The target was a DUF3297 family protein from Comamonas.

Target sequence: MTQPTERPALPDHLSIDPRSPHFVAAVFEHDVGIRFNGQERQDVEEYCVSEGWVKVPAGKTLDRKGRPLLMKLKGTVEAYYR

Starting nanobody, numbered sequentially along the chain: QVQLQESGGGLVQPGGSLRLSCAASGRTSSVIYSSWFRQAPGKEREFVATAYFAGGPTFYADSVQGRFTVSRDNAKNTVYLQMNSLKPEDTAVYYCAILVRRSSGHLKLYWGQGTQVTVSS

The predicted pose of the binder on its target:
Amino acid sequence: MTQPTERPALPDHLSIDPRSPHFVAAVFEHDVGIRFNGQERQDVEEYCVSEGWVKVPAGKTLDRKGRPLLMKLKGTVEAYYR
Amino acid sequence: QVQLQESGGGLVQPGGSLRLSCAASGRTSSVIYSSWFRQAPGKEREFVATAYFAGGPTFYADSVQGRFTVSRDNAKNTVYLQMNSLKPEDTAVYYCAILVRRSSGHLKLYWGQGTQVTVSS
């Protein structure tokens, strides 16, 4: 990468997990915010706008592979660049 | 903000080892993970290894599993990539990345400048 990437359109489905097929490094070179049901959420780890959900940590519990347990919340999702 | 500086790259023969370091400076509270990526000429940047913060799990790309180890020294704000049994296909620019939740609530991925690793006879 020889210079800052132009801001790509925010994808319909995005994950912070670098192993996910929905991880997009170019998007995370910028400041990304998520609103769920019109309110800013700070804990969103994955979203899908068309399907209308976000995944957030379910407390501090980890799964068998040491990843945070996530719960899916259904609602209106808006992703934006700051 | 956060600035990342990689070091430890260089030229090494097949079968050799290198240890990469990524020193973070600035505000590093609320780090979610530290990760290594690499990019070979003419190829897309690809995931190599991730260490989740606070003793969380580590994950590796299949191509490096068993040969590379990611670790962290939280006191020094430094993440390491130990690369053993290096192969010519490991030749790439290696980038350190840190995903941070900022005080504003927004996620930001910070990237280092990259360090060249060349594995050649």

All structures and binding effects described here were computed, and none was measured.

## Variant 1: G105S

G105S, in the binder's CDR3, was predicted to bind about as well as the starting design, which served as the first baseline. Glycine had only grazed target R41 and Q42, whereas serine hydrogen-bonded to target E40. Elsewhere, binder K108 lost its salt bridge to target D31, which may have offset the new bond. The swap was not kept.

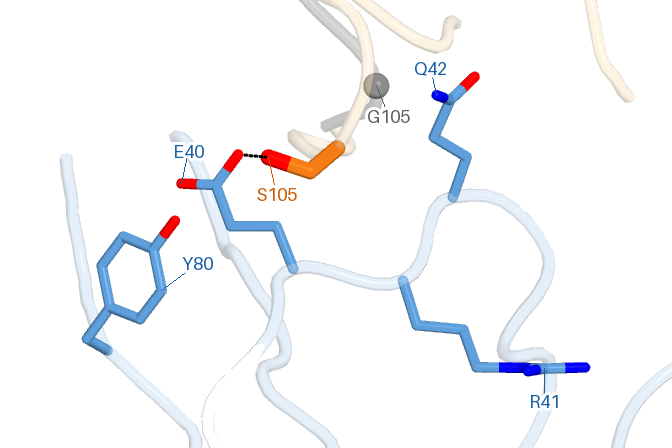
G105S near target E40, R41, Q42 and Y80, with the old side chain gray, the new one orange and target residues blue. Throughout, dashed lines are the polar contacts of just the one model drawn; a bond that most other predictions lack is treated as absent in the text.

## Variant 2: L109R

The CDR3 swap L109R was predicted to destabilize the complex severely and was dropped. Leucine had rested against target F28 and shared a backbone hydrogen bond with it. The arginine variant could not be placed reliably on the target, plausibly because a charged group suited this nonpolar contact poorly.

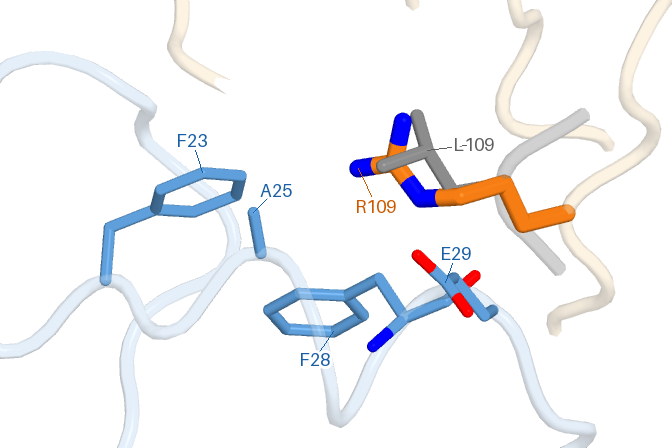
L109R with target F23, A25, F28 and E29.

## Variant 3: G105H

G105H made no appreciable difference to predicted binding. Histidine leaned against target E40, a contact glycine lacked, but as with serine, reaching that residue brought no net benefit. Glycine stayed.

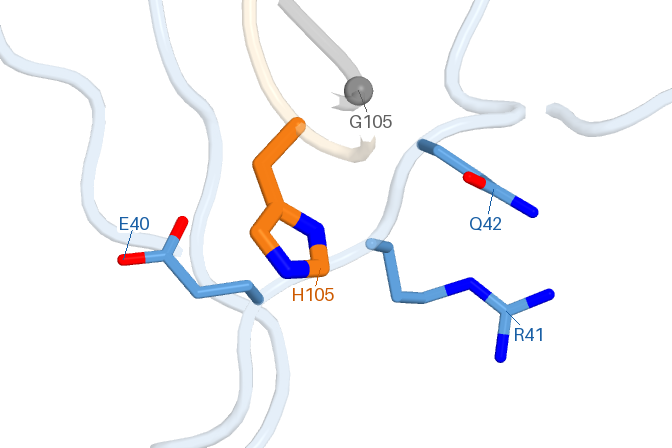
G105H beside target E40, R41 and Q42.

## Variant 4: R101N + S104H

The calculation was indifferent to R101N + S104H, both in CDR3. Asparagine preserved arginine's hydrogen bond to the backbone of target Q42 but lost the packing against that residue. Histidine hydrogen-bonded to target R82, which serine had only brushed. Gains and losses may have cancelled, and neither swap was retained.

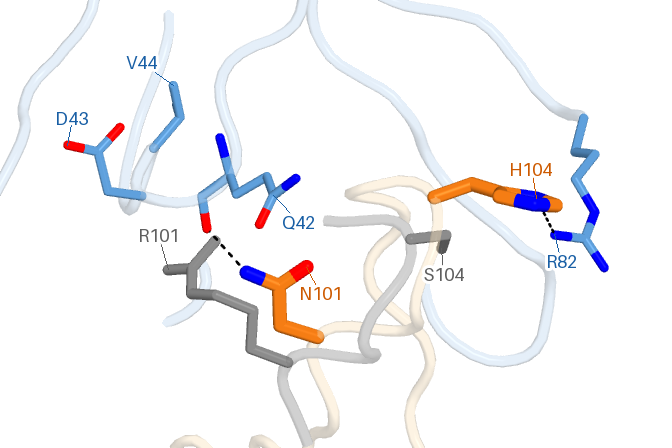
R101N + S104H with target Q42, D43, V44 and R82.

## Variant 5: S35D + L109F

S35D + L109F was predicted to bind worse and was discarded. Binder S35, in CDR1, had sat at the edge of target P18, and binder L109 against target F28. The variant yielded no trustworthy bound structure. A charge near the proline or a bulky ring near F28 could each have been responsible.

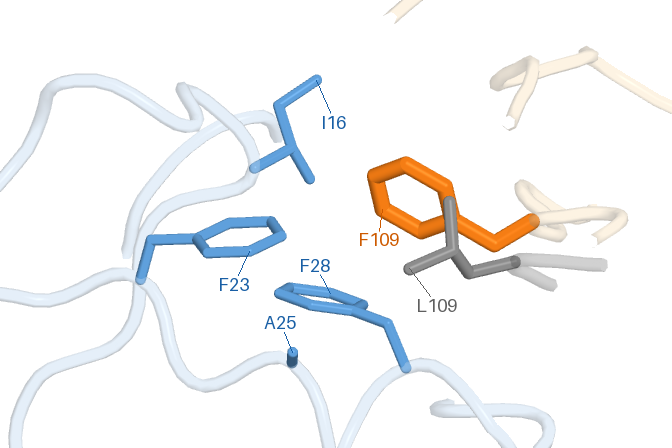
L109F among target I16, F23, A25 and F28.

## Variant 6: K108R

K108R, in CDR3, was predicted to stabilize the complex. Arginine kept lysine's hydrogen bond to the backbone of target E29 and its salt bridge to target D31, and also lay against target E29 and H30. Its broad, flat guanidinium group probably covered this acidic stretch more fully. This variant became the baseline.

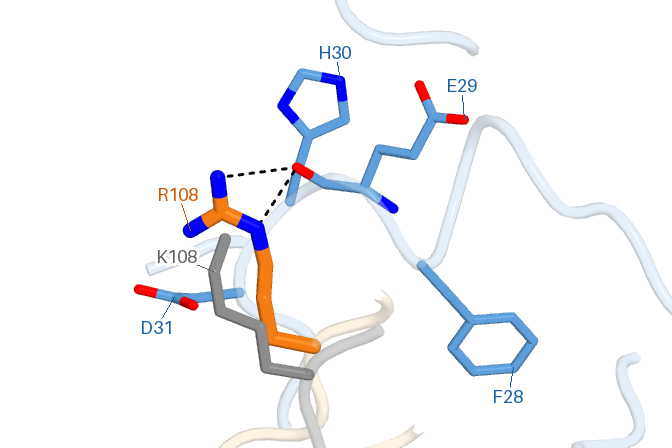
K108R alongside target F28, E29, H30 and D31.

## Variant 7: S104D

The calculation disfavored S104D. In the current baseline, binder S104 hydrogen-bonded to target R82, and aspartate replaced that bond with a salt bridge. The pairing looked complementary, so the contacts did not explain the result. Serine remained.

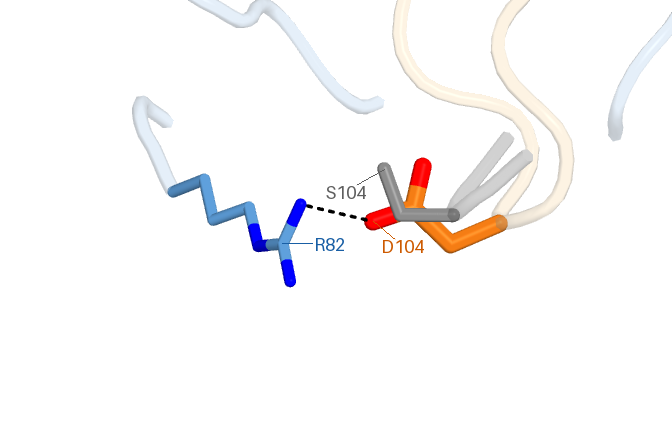
S104D next to target R82.

## Variant 8: R101K + R108N

R101K + R108N was predicted to bind far worse and was rejected. Lysine lost arginine's hydrogen bond and packing at target Q42. Asparagine at binder position 108 gave up the bond to target E29, the packing along E29 and H30, and the salt bridge to D31. With both sites disengaged, the penalty could not be assigned to either swap.

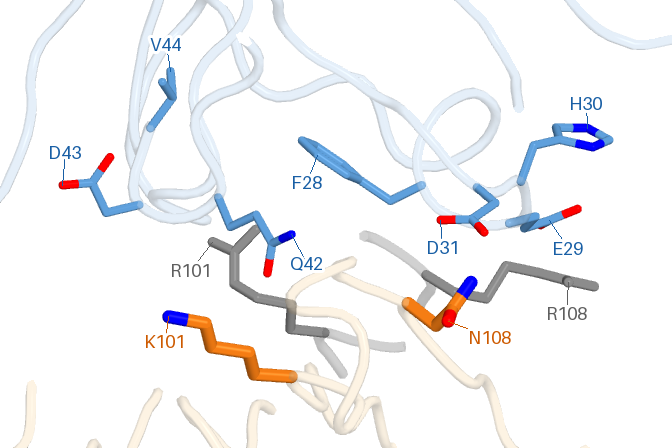
R101K + R108N with target F28, E29, H30, D31 and Q42.

## Variant 9: F59M + L109V

F59M + L109V was strongly disfavored by the calculation and went no further. In CDR2, methionine maintained phenylalanine's contacts with target R19 and R67. The shorter valine still touched target F28 but lost leucine's backbone hydrogen bond to it and the contact with target A25. Binder L99 and L107 also came away from F28. This pointed toward L109V, although the swaps were not separated.

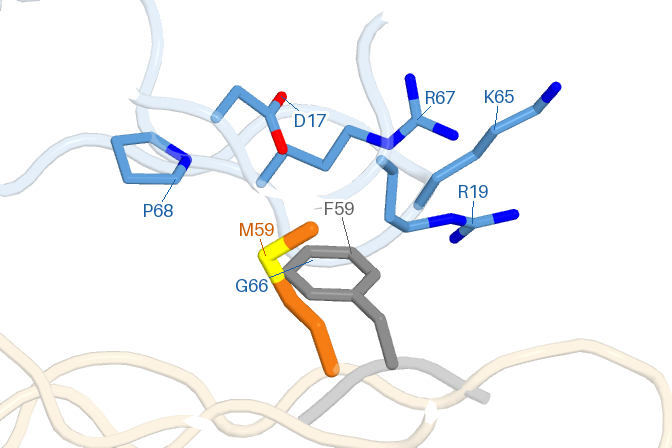
F59M near target D17, R19, G66 and R67.

## Variant 10: T50H

The CDR2 swap T50H was predicted to destabilize the complex. Threonine had scarcely reached target P18, while histidine pressed against it. Despite the added contact, a larger polar ring may have fitted poorly beside the nonpolar proline. The baseline was unchanged.

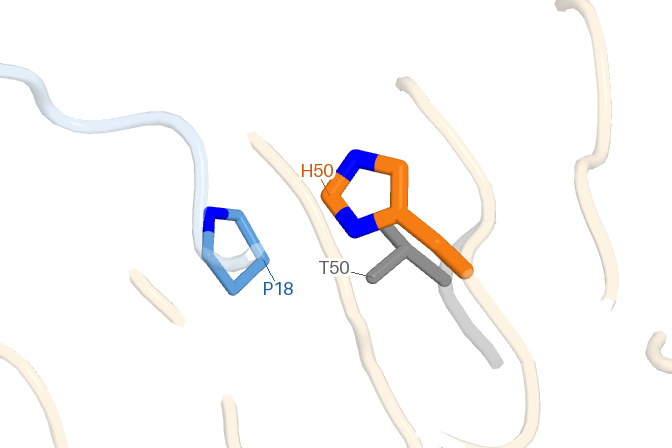
T50H beside target P18.

## Variant 11: H106T

H106T, in CDR3, was predicted to bind better. Threonine retained histidine's packing against target D31, V32, G33 and R82 while giving up all contact with target Y80, including a hydrogen bond. Binder S104 settled against target R82, and binder R108 against target D31. The smaller, beta-branched side chain may have let the loop sit more snugly. The new baseline carried K108R + H106T.

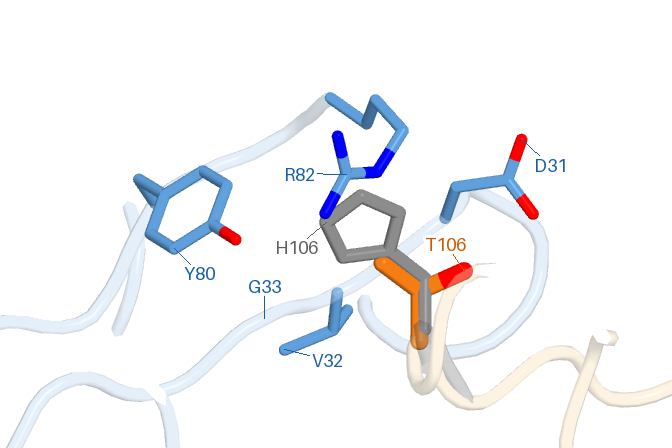
H106T among target D31, V32, G33, Y80 and R82.

## Variant 12: Y33I + R108K

Y33I + R108K left predicted binding essentially level. In CDR1, isoleucine kept tyrosine's packing against target I16 and P18 but lost its hydrogen bond to the I16 backbone. Lysine held on to the backbone bond with target E29 but lost arginine's packing and its salt bridge to target D31. The contacts did not explain why these losses cost so little, and neither swap was adopted.

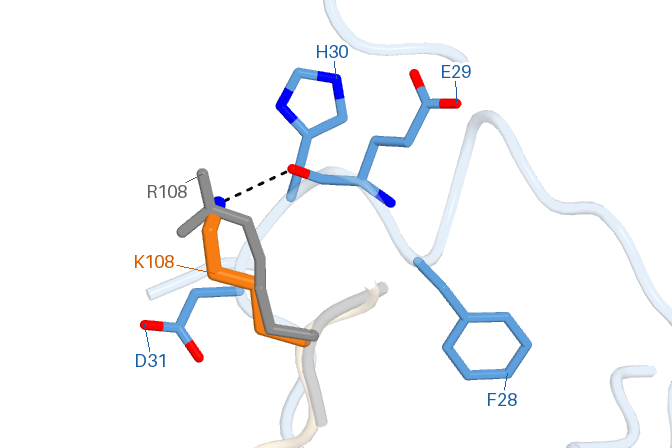
R108K with target F28, E29, H30 and D31.

## Variant 13: R108N

On its own, R108N was predicted to destabilize the complex greatly. The short, neutral asparagine hydrogen-bonded to the backbone of target F28 but lost arginine's hold on target E29, H30 and D31. Binder R102 also lost its salt bridge to D31. This swap alone could therefore have accounted for variant 8, and it suggested that the acidic patch needed a long, positive side chain. Arginine stayed.

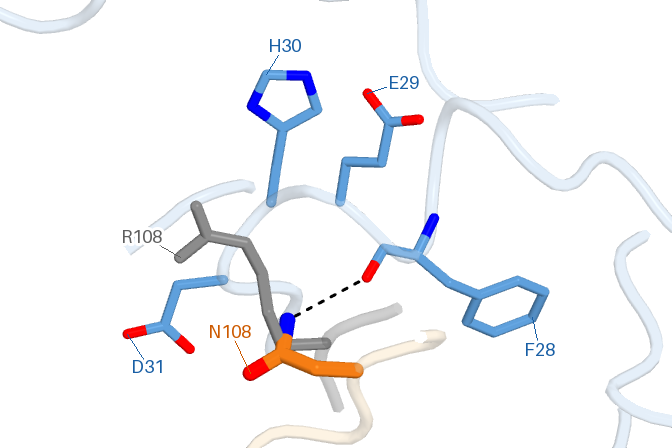
R108N near target F28, E29, H30 and D31.

## Variant 14: Y52N

Y52N, in CDR2, was neither favored nor disfavored by the calculation. Neither side chain made a lasting contact with the target, which was consistent with a position outside the working interface. Tyrosine was retained.

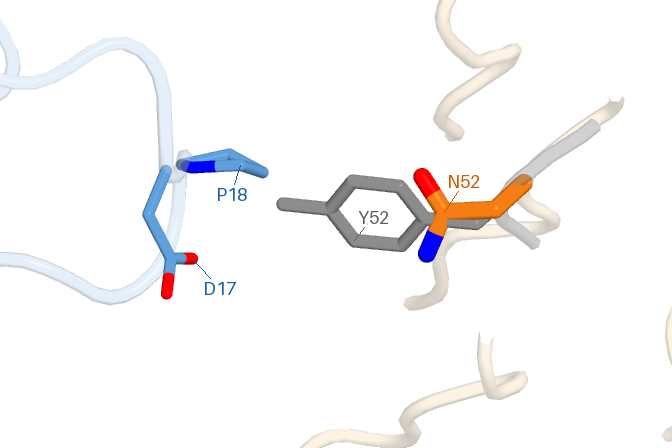
Y52N with target D17 and P18.

## Variant 15: R108K

R108K alone was predicted to bind about as well as the baseline and was not taken up. Lysine only skimmed target F28 through D31, where arginine had been closely engaged, while binder T106 gained a hydrogen bond to D31. The contrast with asparagine suggested that positive charge mattered even without a steady salt bridge. Arginine's advantage in variant 6 did not reappear with T106 present.

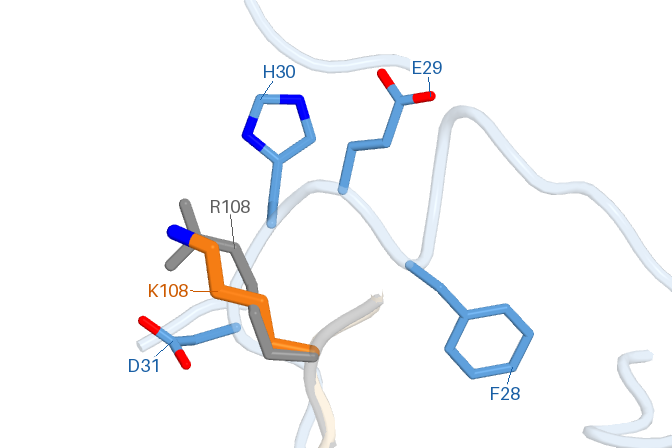
R108K beside target F28, E29, H30 and D31.

## Variant 16: F59L

Predicted stability hardly moved with F59L. Leucine lay against target R19 and R67 just as phenylalanine had, so nonpolar bulk seemed sufficient here without an aromatic ring. The baseline kept phenylalanine.

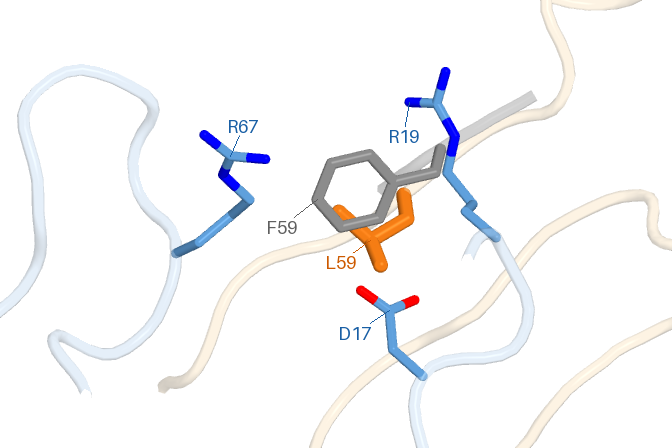
F59L near target D17, R19 and R67.

## Variant 17: S35Q

S35Q was predicted to bind worse and was set aside. Glutamine reached target P18, which serine had hardly met, but binder framework residue F37 lost contact with target F23. As with T50H, a larger polar group near the proline may have disturbed the surrounding nonpolar fit.

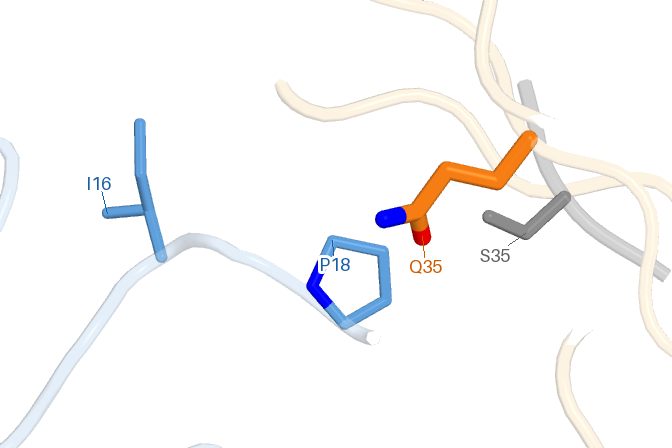
S35Q with target I16 and P18.

## Variant 18: R102Y

The CDR3 swap R102Y was disfavored by the calculation. Arginine had formed a salt bridge with target D31, whereas tyrosine found no steady partner. Binder R101 gained a salt bridge to target E45, but that apparently did not make up for removing a positive charge near D31. R102 was retained.

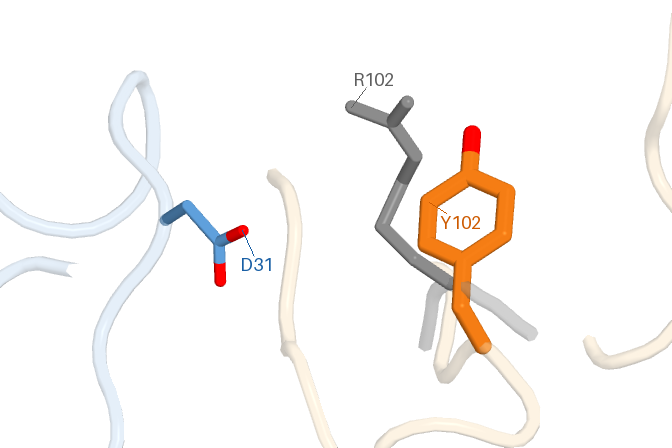
R102Y near target D31.

## Variant 19: R101L + S104D

R101L + S104D was predicted to stabilize the complex and became the baseline. Leucine stayed against target Q42 without arginine's hydrogen bond. Aspartate kept serine's packing against target R82 and added a salt bridge and a hydrogen bond from its own backbone, although it lay close to the like-charged target D31. Binder R102 also settled against D31 and may have tempered that repulsion. S104D alone had been disfavored before H106T was introduced, so the gain could have depended on T106, L101 or both, and neither new swap could be credited alone.

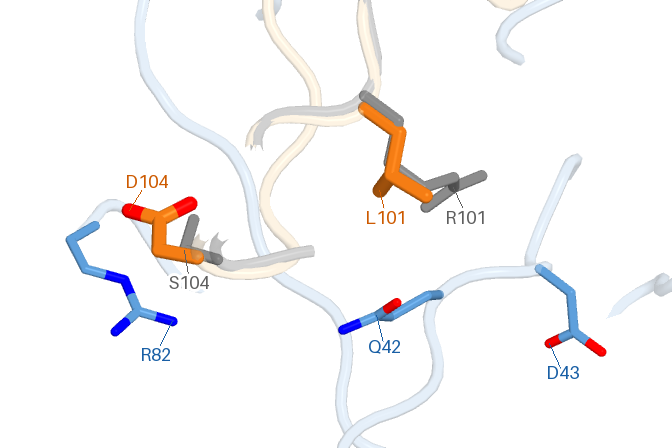
R101L + S104D with target Q42, D43 and R82.

## The resulting design

The best design carried R101L + S104D + T106 and R108, the last two from the earlier H106T and K108R swaps. It was predicted to bind far better than the starting nanobody, with a confidently modelled interface.

Final sequence: QVQLQESGGGLVQPGGSLRLSCAASGRTSSVIYSSWFRQAPGKEREFVATAYFAGGPTFYADSVQGRFTVSRDNAKNTVYLQMNSLKPEDTAVYYCAILVLRSDGTLRLYWGQGTQVTVSS

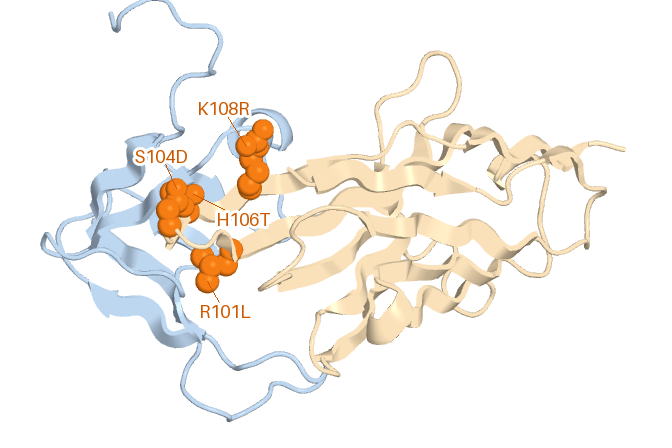
The whole final complex, with the target pale blue, the binder pale orange and side chains that differ from the start shown as orange spheres.

## What the target wanted

The predictions favored a CDR3 laid along target F28 to G33, with backbone hydrogen bonds from binder L109 to target F28 and from binder L107 to target V32. Leucine was preferred at 109, as every variant replacing it fared worse, although only arginine was tried alone. The acidic patch at target E29 and D31 called for positive side chains: arginine at binder 102, and arginine or, with T106 present, lysine at 108. Compact threonine was favored over histidine at 106. Aspartate at 104, facing target R82, was favored only in the design that also had L101 and T106.

On the other side of the interface, binder Y33, F37, F47 and L99 covered target I16, P18 and F23, while phenylalanine or leucine at binder 59 served against target R19 and R67. The swaps tried at binder 52 and 105 made little difference. The predictions argued against larger polar residues at binder 35 and 50, a charge at 109, and removing the positive charge at 102 or 108.